Client: My starting design is an antibody Fv against acylphosphatase from Halodesulfovibrio.

Target: MARQRYIVTGKVQGVGFRYWTHHTAFSLGLHGWVRNLPDGSIELVADGDISTLQQFEEELWQGPIKGQVATVTPCDTNLREPLSGFSMH

Starting design: VH: QVQLVQSGAEVKKPGSSVKVSCKASGGTFSDYEISWVRQAPGQGLEYLGYILHMIEMIRYNQKFKGRVTITADKSTSTAYMELSSLRSEDTAVYYCARSDEDDSPTDPFNYWGQGTMVTVSS VL: DVVMTQSPLSLPVTLGQPASISCRSSQSLLDSDGNNRLYWFQQRPGQSPRRLIYKGSNRDSGVPDRFSGSGSGTDFTLKISRVEAEDVGVYYCMQALNYPLTFGQGTKLEIK

In silico complex, binder last:
């Protein structure tokens, strides 16, 4: 089990990106959350095994059909709370 | 109010395929999740997968090893489930189901179709 | 996959008496938002399933108030305060925290 934070930029708000992320993460067995940021990007945290997180990162680069992803940036996180389920905030 | 109407019963031979339809009617159109669940005679419920047409997302239960294909036609508000390489163990009632209009995508199965009996026999 | 275990599998009940069905999951169903991702369904003979309870304890619209859900984490209970003839059928719990969605084996409720 590992935890990875991502920042996703591009045409990613108002295009169903959080809804798409929830279902993608849920179907991969990942726990965490996703939210819109005020600057137009998406922030998310995902818990899972490393190979599943690698697959998830590849899917994040695709996103939903209406979206256009510019970058997917893995980031460090200091979040230590247990995560269960995959929420949209 | 939402109604899910499924296609009629089918009798199939082992090795063939079946395609079951699920037409949604009533309510305001939106891109709802349609899930598929089956129930063998005298047995419990087994989840097959789902489709979210608006974002073109399809997900399957891995237990079916690519034998299930789920599709939809937005213009007719109809979802389809096709099961290939049929075996006698696939004899079951197949249901479509979906969530409420305003529910979280994780509160599934508030509405159910009437079920489609698929019998696989030689 | 999350294993859902129901008890009892067969439940004969005298008309007008209470009934209680237990559901246990192989892992906690409590999500980080404080919701139990646990659902109860009723299947009357010859009919499609009907959702009774969502998120552990919330009654769906049109479900009589004699049905209640309780519990948290791994242990959940569906109670019927006064069983009526129309309550005959099979009751299933289901989890929606982890993919794939999985059901309990079912509890057949009968009037004795």
């Amino acid at each position: 089990m590992a935890r990875q934070r991502y920042i996703v930029t591009g045409k990613v708000q108002g295009v169903g990106f959080r809804y798409w992320t929830h279902h993608t993460a849920f179907s991969l067995g990942l726990h965490g959350w996703v939210r819109n940021l005020p600057d137009g990007s998406i922030e998310l945290v995902a818990d899972g095994d490393i190979s599943t997180l690698q697959q998830f990162e590849e899917e994040l680069w695709q996103g939903p059909i209406k979206g256009q992803v510019a970058t997917v940036t893995p980031c460090d996180t200091n979040l230590r709370e247990p995560l269960s389920g995959f929420s949209m905030h | 109010q939402v109604q899910l109407v499924q296609s009629g019963a089918e009798v199939k031979k082992p090795g063939s395929s079946v395609k079951v339809s699920c037409k949604a009617s009533g309510g305001t159109f939106s891109d709802y999740e349609i899930s598929w669940v089956r129930q063998a005679p005298g047995q419990g419920l087994e989840y097959l997968g789902y489709i979210l047409h608006m974002i073109e997302m399809i997900r399957y239960n891995q237990k079916f090893k690519g034998r299930v294909t789920i599709t939809a036609d937005k213009s007719t508000s109809t979802a389809y489930m096709e099961l290939s390489s049929l075996r006698s163990e696939d004899t079951a009632v197949y249901y479509c189901a979906r969530s409420d209009e305003d529910d979280s995508p994780t509160d599934p199965f508030n509405y159910w179709g009437q079920g489609t009996m698929v019998t696989v026999s030689s | 996959d999350v294993v859902m275990t129901q008890s009892p599998l067969s439940l004969p009940v005298t008309l007008g008496q209470p009934a209680s069905i237990s559901c246990r999951s192989s892992q906690s169903l409590l999500d980080s938002d404080g919701n139990n991702r646990l659902y109860w369904f009723q299947q009357r003979p010859g009919q499609s399933p009907r959702r009774l309870i969502y998120k552990g304890s919330n009654r769906d619209s049109g479900v009589p108030d004699r049905f209640s859900g309780s519990g948290s984490g791994t242990d959940f209970t569906l109670k019927i305060s006064r069983v009526e003839a129309e309550d005959v059928g099979v009751y299933y719990c289901m989890q929606a925290l982890n993919y794939p969605l999985t059901f309990g084996q079912g509890t057949k409720l009968e009037i004795k």

How does it sit?

Consultant: All structures and outcomes here are computed predictions, not laboratory measurements. Numbering runs sequentially along each chain, with HC marking the heavy chain and LC the light.

The second and third HC binding loops cover a helical face of the target around Tyr19, Trp20, His22 and His23. The LC meets target Phe26, Ser27 and His31, plus the stretch from Pro82 to Ser87. This is our first baseline, and only a design that improves on the baseline replaces it.

Client: What does LC Asn98Gln do?

Consultant: The modelled interaction gets weaker. Asparagine hydrogen-bonds to target His31, and glutamine's extra methylene may misplace that amide, but the variant cannot be positioned reliably.

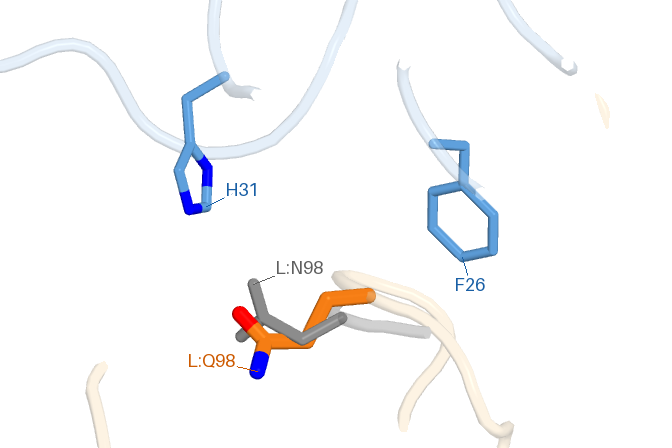
LC Asn98Gln, with the old side chain gray, the new one orange, and target Phe26 and His31 blue. Each close-up shows one of several predicted models, with close polar atoms joined by dashes; a bond that most other predictions lack is treated as absent in the text.

Client: And HC Thr106Tyr?

Consultant: It is predicted to be tolerated, without gain. Packing shifts from target His22 to His23, while neighbouring HC Pro105 loses touch with both and with target Tyr19. The larger ring seems merely to redistribute contact.

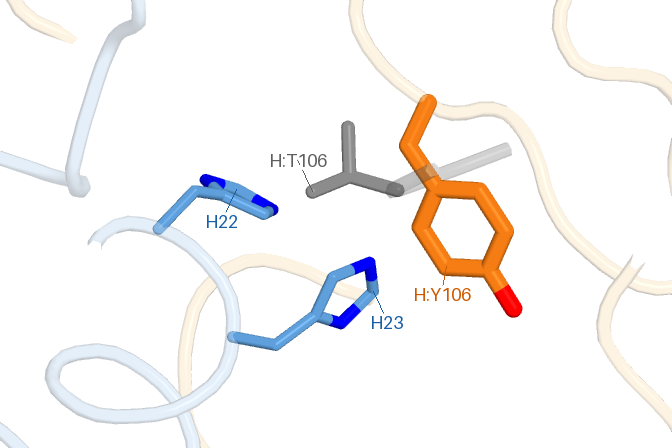
HC Thr106Tyr beside target His22 and His23.

Client: What about LC Asp33Glu?

Consultant: Predicted binding is about the same. The longer acid rests against target Ser87 instead of hydrogen-bonding to it, suggesting that this bond is dispensable.

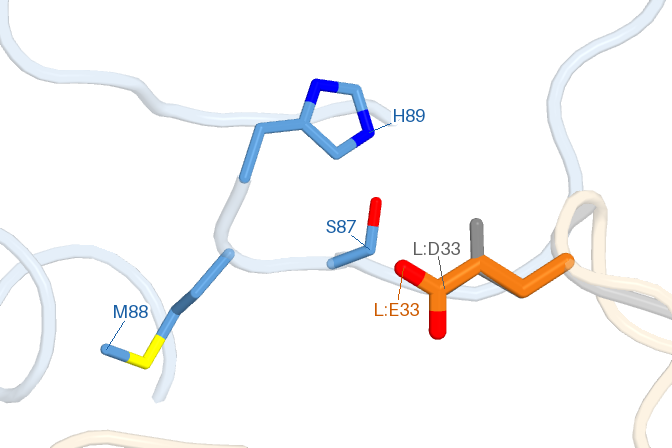
LC Asp33Glu with target Ser87, Met88 and His89.

Client: How does LC Leu97Val fare?

Consultant: It is predicted to be severely damaging. Leucine lies against target Gly85, where the absence of a side chain allows a close approach. Shorter, beta-branched valine may not reach, though its placement is too uncertain to tell.

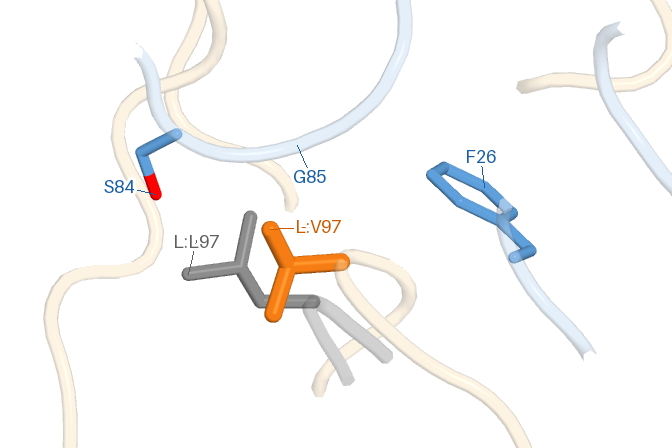
LC Leu97Val near target Phe26, Ser84 and Gly85.

Client: And LC Tyr99Asn?

Consultant: This design is predicted to bind far more weakly. Tyrosine packs against target Phe26 and Ser27, and a small polar amide probably cannot replace that aromatic surface. No dependable bound arrangement emerges.

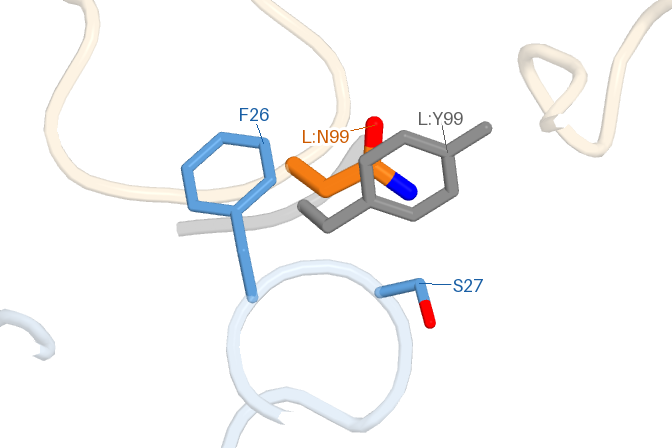
LC Tyr99Asn beside target Phe26 and Ser27.

Client: What happens with HC Pro105Gln?

Consultant: The modelled interaction holds roughly level. Proline touches target Tyr19, His22, His23 and Met88, whereas glutamine finds no lasting partner. Those contacts apparently matter less than their extent suggests.

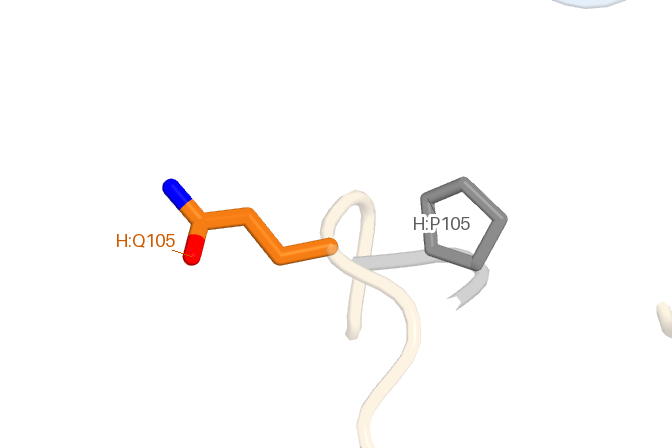
HC Pro105Gln, with the old binder overlaid on the new pose and no target residue near enough to draw.

Client: And HC Pro105Thr?

Consultant: It is expected to help, and becomes the baseline. Threonine only grazes target His22, Ser87 and Met88. However, HC Glu101 gains packing and a hydrogen bond with target Tyr19, and HC Ser104 pairs its backbone with target Met88, while HC Tyr50 and Glu56 lose some packing. The loop may settle differently, but removing proline's rigidity cannot be the whole reason, since glutamine does that too.

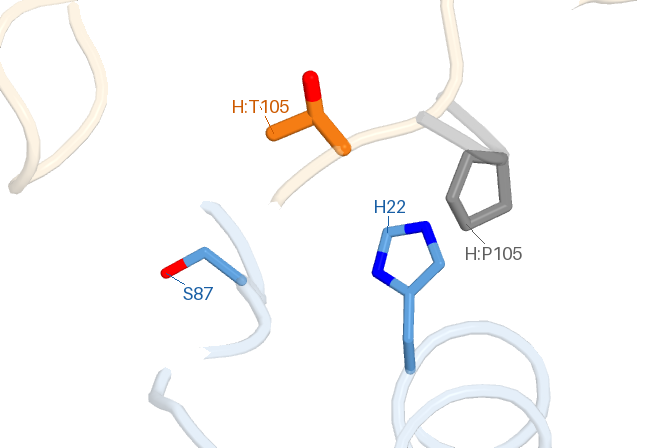
HC Pro105Thr near target His22 and Ser87, with the old binder overlaid on the new pose.

Client: What about HC Tyr50His/LC Ser32Thr/LC Asn98Phe?

Consultant: Together they are expected to hurt badly. All three original residues make hydrogen bonds: tyrosine to target His23, serine to the backbone of target Pro82 and Ser84, and asparagine to target His31. Disturbing these is a plausible cause, but the new pose is unreliable and no substitution can be singled out.

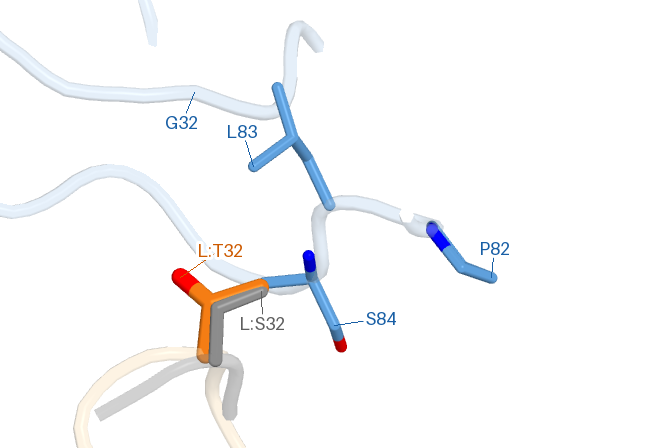
LC Ser32Thr near target Pro82, Leu83 and Ser84, with the variant overlaid on the earlier pose.

Client: And HC Asp103Tyr/LC Asp31His/LC Tyr99Phe?

Consultant: This design is predicted to bind more tightly, so all three join the baseline. Where LC Asp31 only brushes target Ser84 and Gly85, histidine packs against Gly85 and Ser87 and hydrogen-bonds to the Phe86 backbone. LC Phe99 keeps the ring's contacts without the hydroxyl, HC Tyr103 has no consistent partner, and some hydrogen bonds disappear elsewhere, including HC Ser104's. Histidine's fit is suggestive, but the credit belongs to the set.

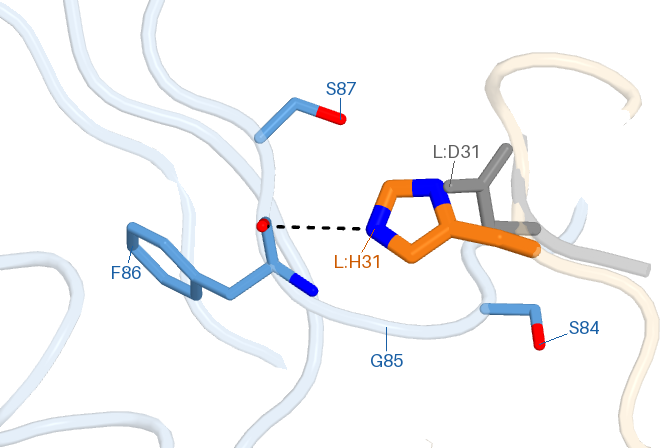
LC Asp31His along target Ser84, Gly85, Phe86 and Ser87.

Client: What does the reversal HC Thr105Pro do?

Consultant: It is predicted to be neutral, so threonine stays. In this baseline threonine has no persistent target contact, while proline meets target His22. Threonine's earlier advantage seems to depend on its surroundings.

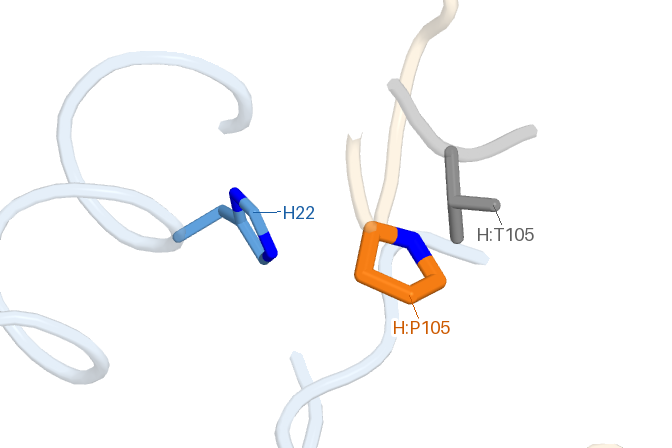
HC Thr105Pro beside target His22.

Client: How about HC Met54Tyr/HC Glu101Leu/LC His31Ser?

Consultant: The combination is predicted to be damaging. HC position 54 gives up its packing against target Tyr19, and leucine replaces glutamate's hydrogen bond to that tyrosine with nonpolar contact. Serine bonds to the target Ser84 backbone but loses histidine's hold on Gly85 through Ser87. Any of these could be responsible.

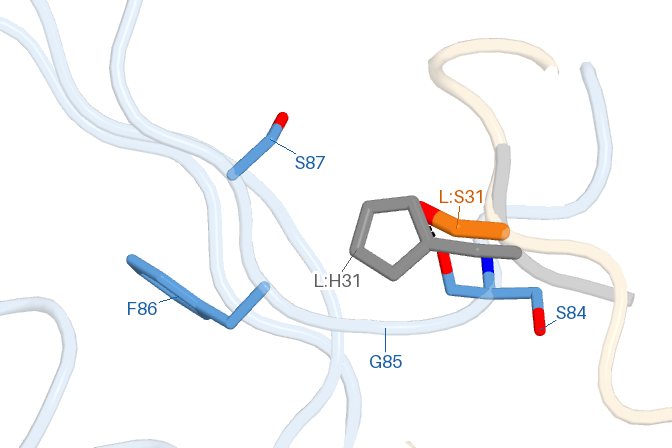
LC His31Ser along target Ser84 through Ser87.

Client: And HC Glu56Asp?

Consultant: Little changes in predicted binding. Both acids lie against target Ile65, so the extra length appears unnecessary.

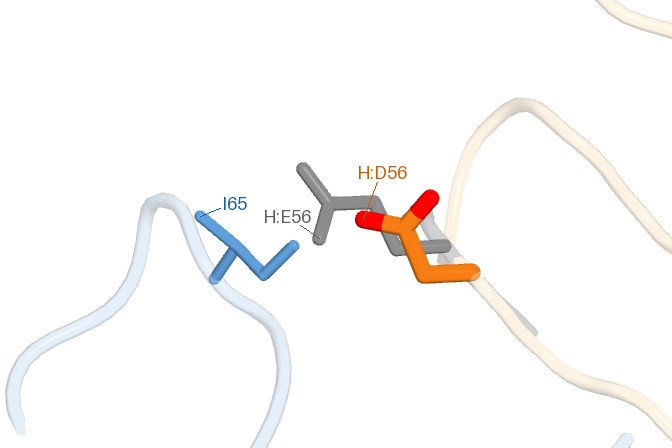
HC Glu56Asp beside target Ile65.

Client: What about HC Glu33Asp?

Consultant: That is also predicted to be tolerated. Shortening the side chain keeps its charge and sacrifices only a glancing contact with target His23.

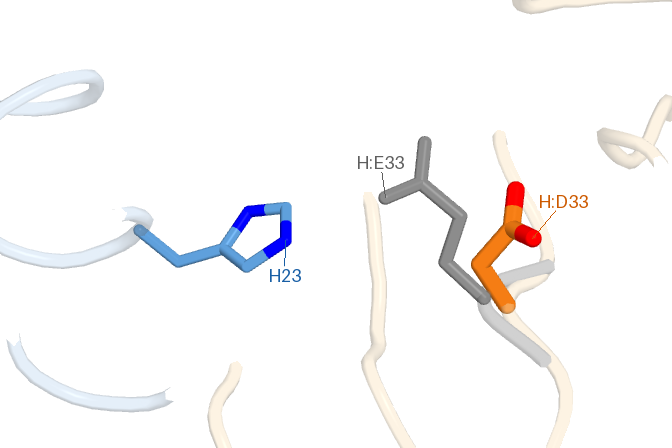
HC Glu33Asp near target His23.

Client: How does HC Arg59Ser fare?

Consultant: The modelled interaction stays about as strong, and arginine remains. Serine keeps a hydrogen bond to target Ser27 but loses the salt bridge to target Glu59. That bridge may contribute little, or new packing by HC Glu33 and Ile55 against target His23 may compensate.

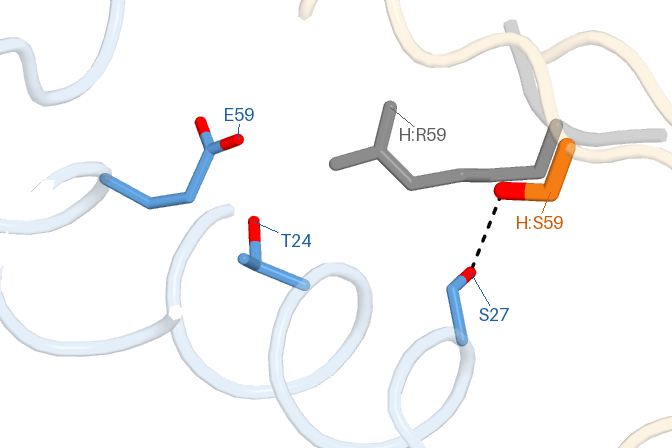
HC Arg59Ser with target Thr24, Ser27 and Glu59.

Client: And HC Ile55Phe?

Consultant: It is predicted to be advantageous and enters the baseline. Phenylalanine retains isoleucine's contacts with target Tyr19 and Trp20 and also reaches Gly16 and Pro64. Its broad ring probably covers this largely nonpolar patch more fully. The HC Asp31 backbone also gains a hydrogen bond to target Tyr19.

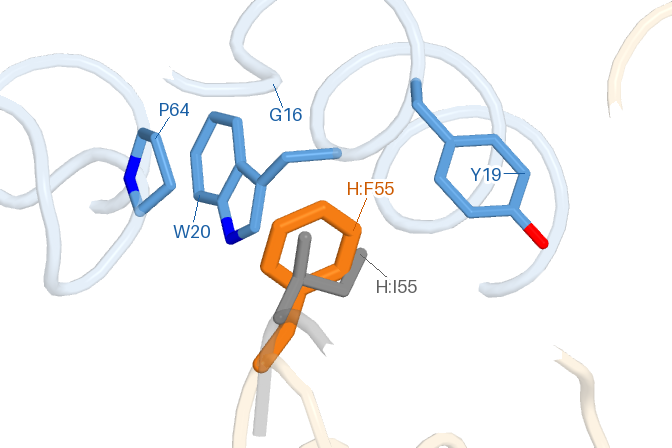
HC Ile55Phe among target Gly16, Tyr19, Trp20 and Pro64.

Client: What does HC Glu33Arg do?

Consultant: It is expected to hurt. Glutamate skims target Tyr19 and His23, and arginine merely skims His23 and Phe26. Hydrogen bonds from HC Asp31 and Tyr50 disappear, although HC Glu101 regains one. Since aspartate is tolerated, added bulk or reversed charge may be unsettling the neighbours.

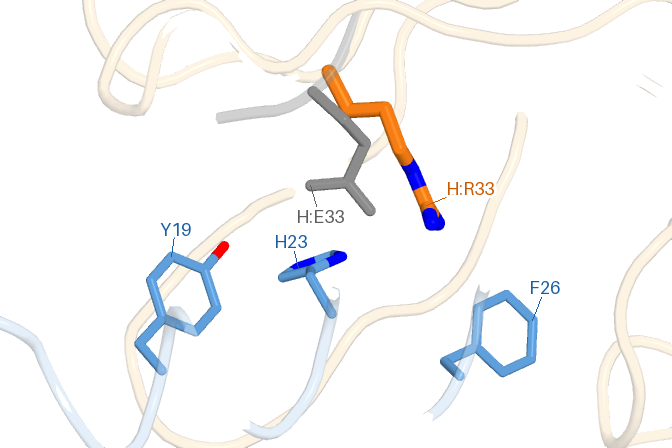
HC Glu33Arg near target Tyr19, His23 and Phe26.

Client: Which design is best overall?

Consultant: The one combining HC Ile55Phe/Asp103Tyr/Pro105Thr with LC Asp31His/Tyr99Phe. It is predicted to bind far more tightly than the start, with a confidently modelled interface in which HC Tyr103 now meets target Tyr19.

Its sequence: VH: QVQLVQSGAEVKKPGSSVKVSCKASGGTFSDYEISWVRQAPGQGLEYLGYILHMFEMIRYNQKFKGRVTITADKSTSTAYMELSSLRSEDTAVYYCARSDEDYSTTDPFNYWGQGTMVTVSS VL: DVVMTQSPLSLPVTLGQPASISCRSSQSLLHSDGNNRLYWFQQRPGQSPRRLIYKGSNRDSGVPDRFSGSGSGTDFTLKISRVEAEDVGVYYCMQALNFPLTFGQGTKLEIK

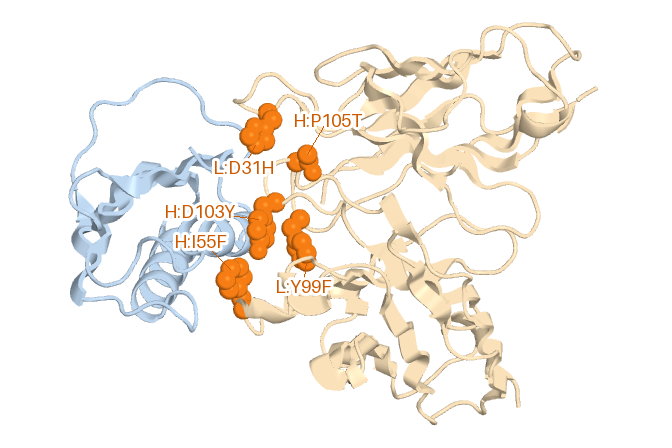
The whole final complex, with the target pale blue, the binder pale orange and side chains differing from the start as orange spheres.

Client: So what does this target want from a binder?

Consultant: The predictions favor nonpolar cover for its helical face: an aromatic ring at HC 55 over target Tyr19 and Trp20, flanked by HC Leu52 and Met57, and another at LC 99 against target Phe26. They favor leucine at LC 97 against target Gly85, and asparagine at LC 98 bonding to target His31. LC His31, LC Ser32 and HC Tyr50 look worth keeping for their hydrogen bonds, though their substitutions all come in combinations.

HC 56, 59, 105 and 106 appear more forgiving. The predictions argue against shrinking LC 97 or 99, lengthening LC 98, or placing arginine at HC 33.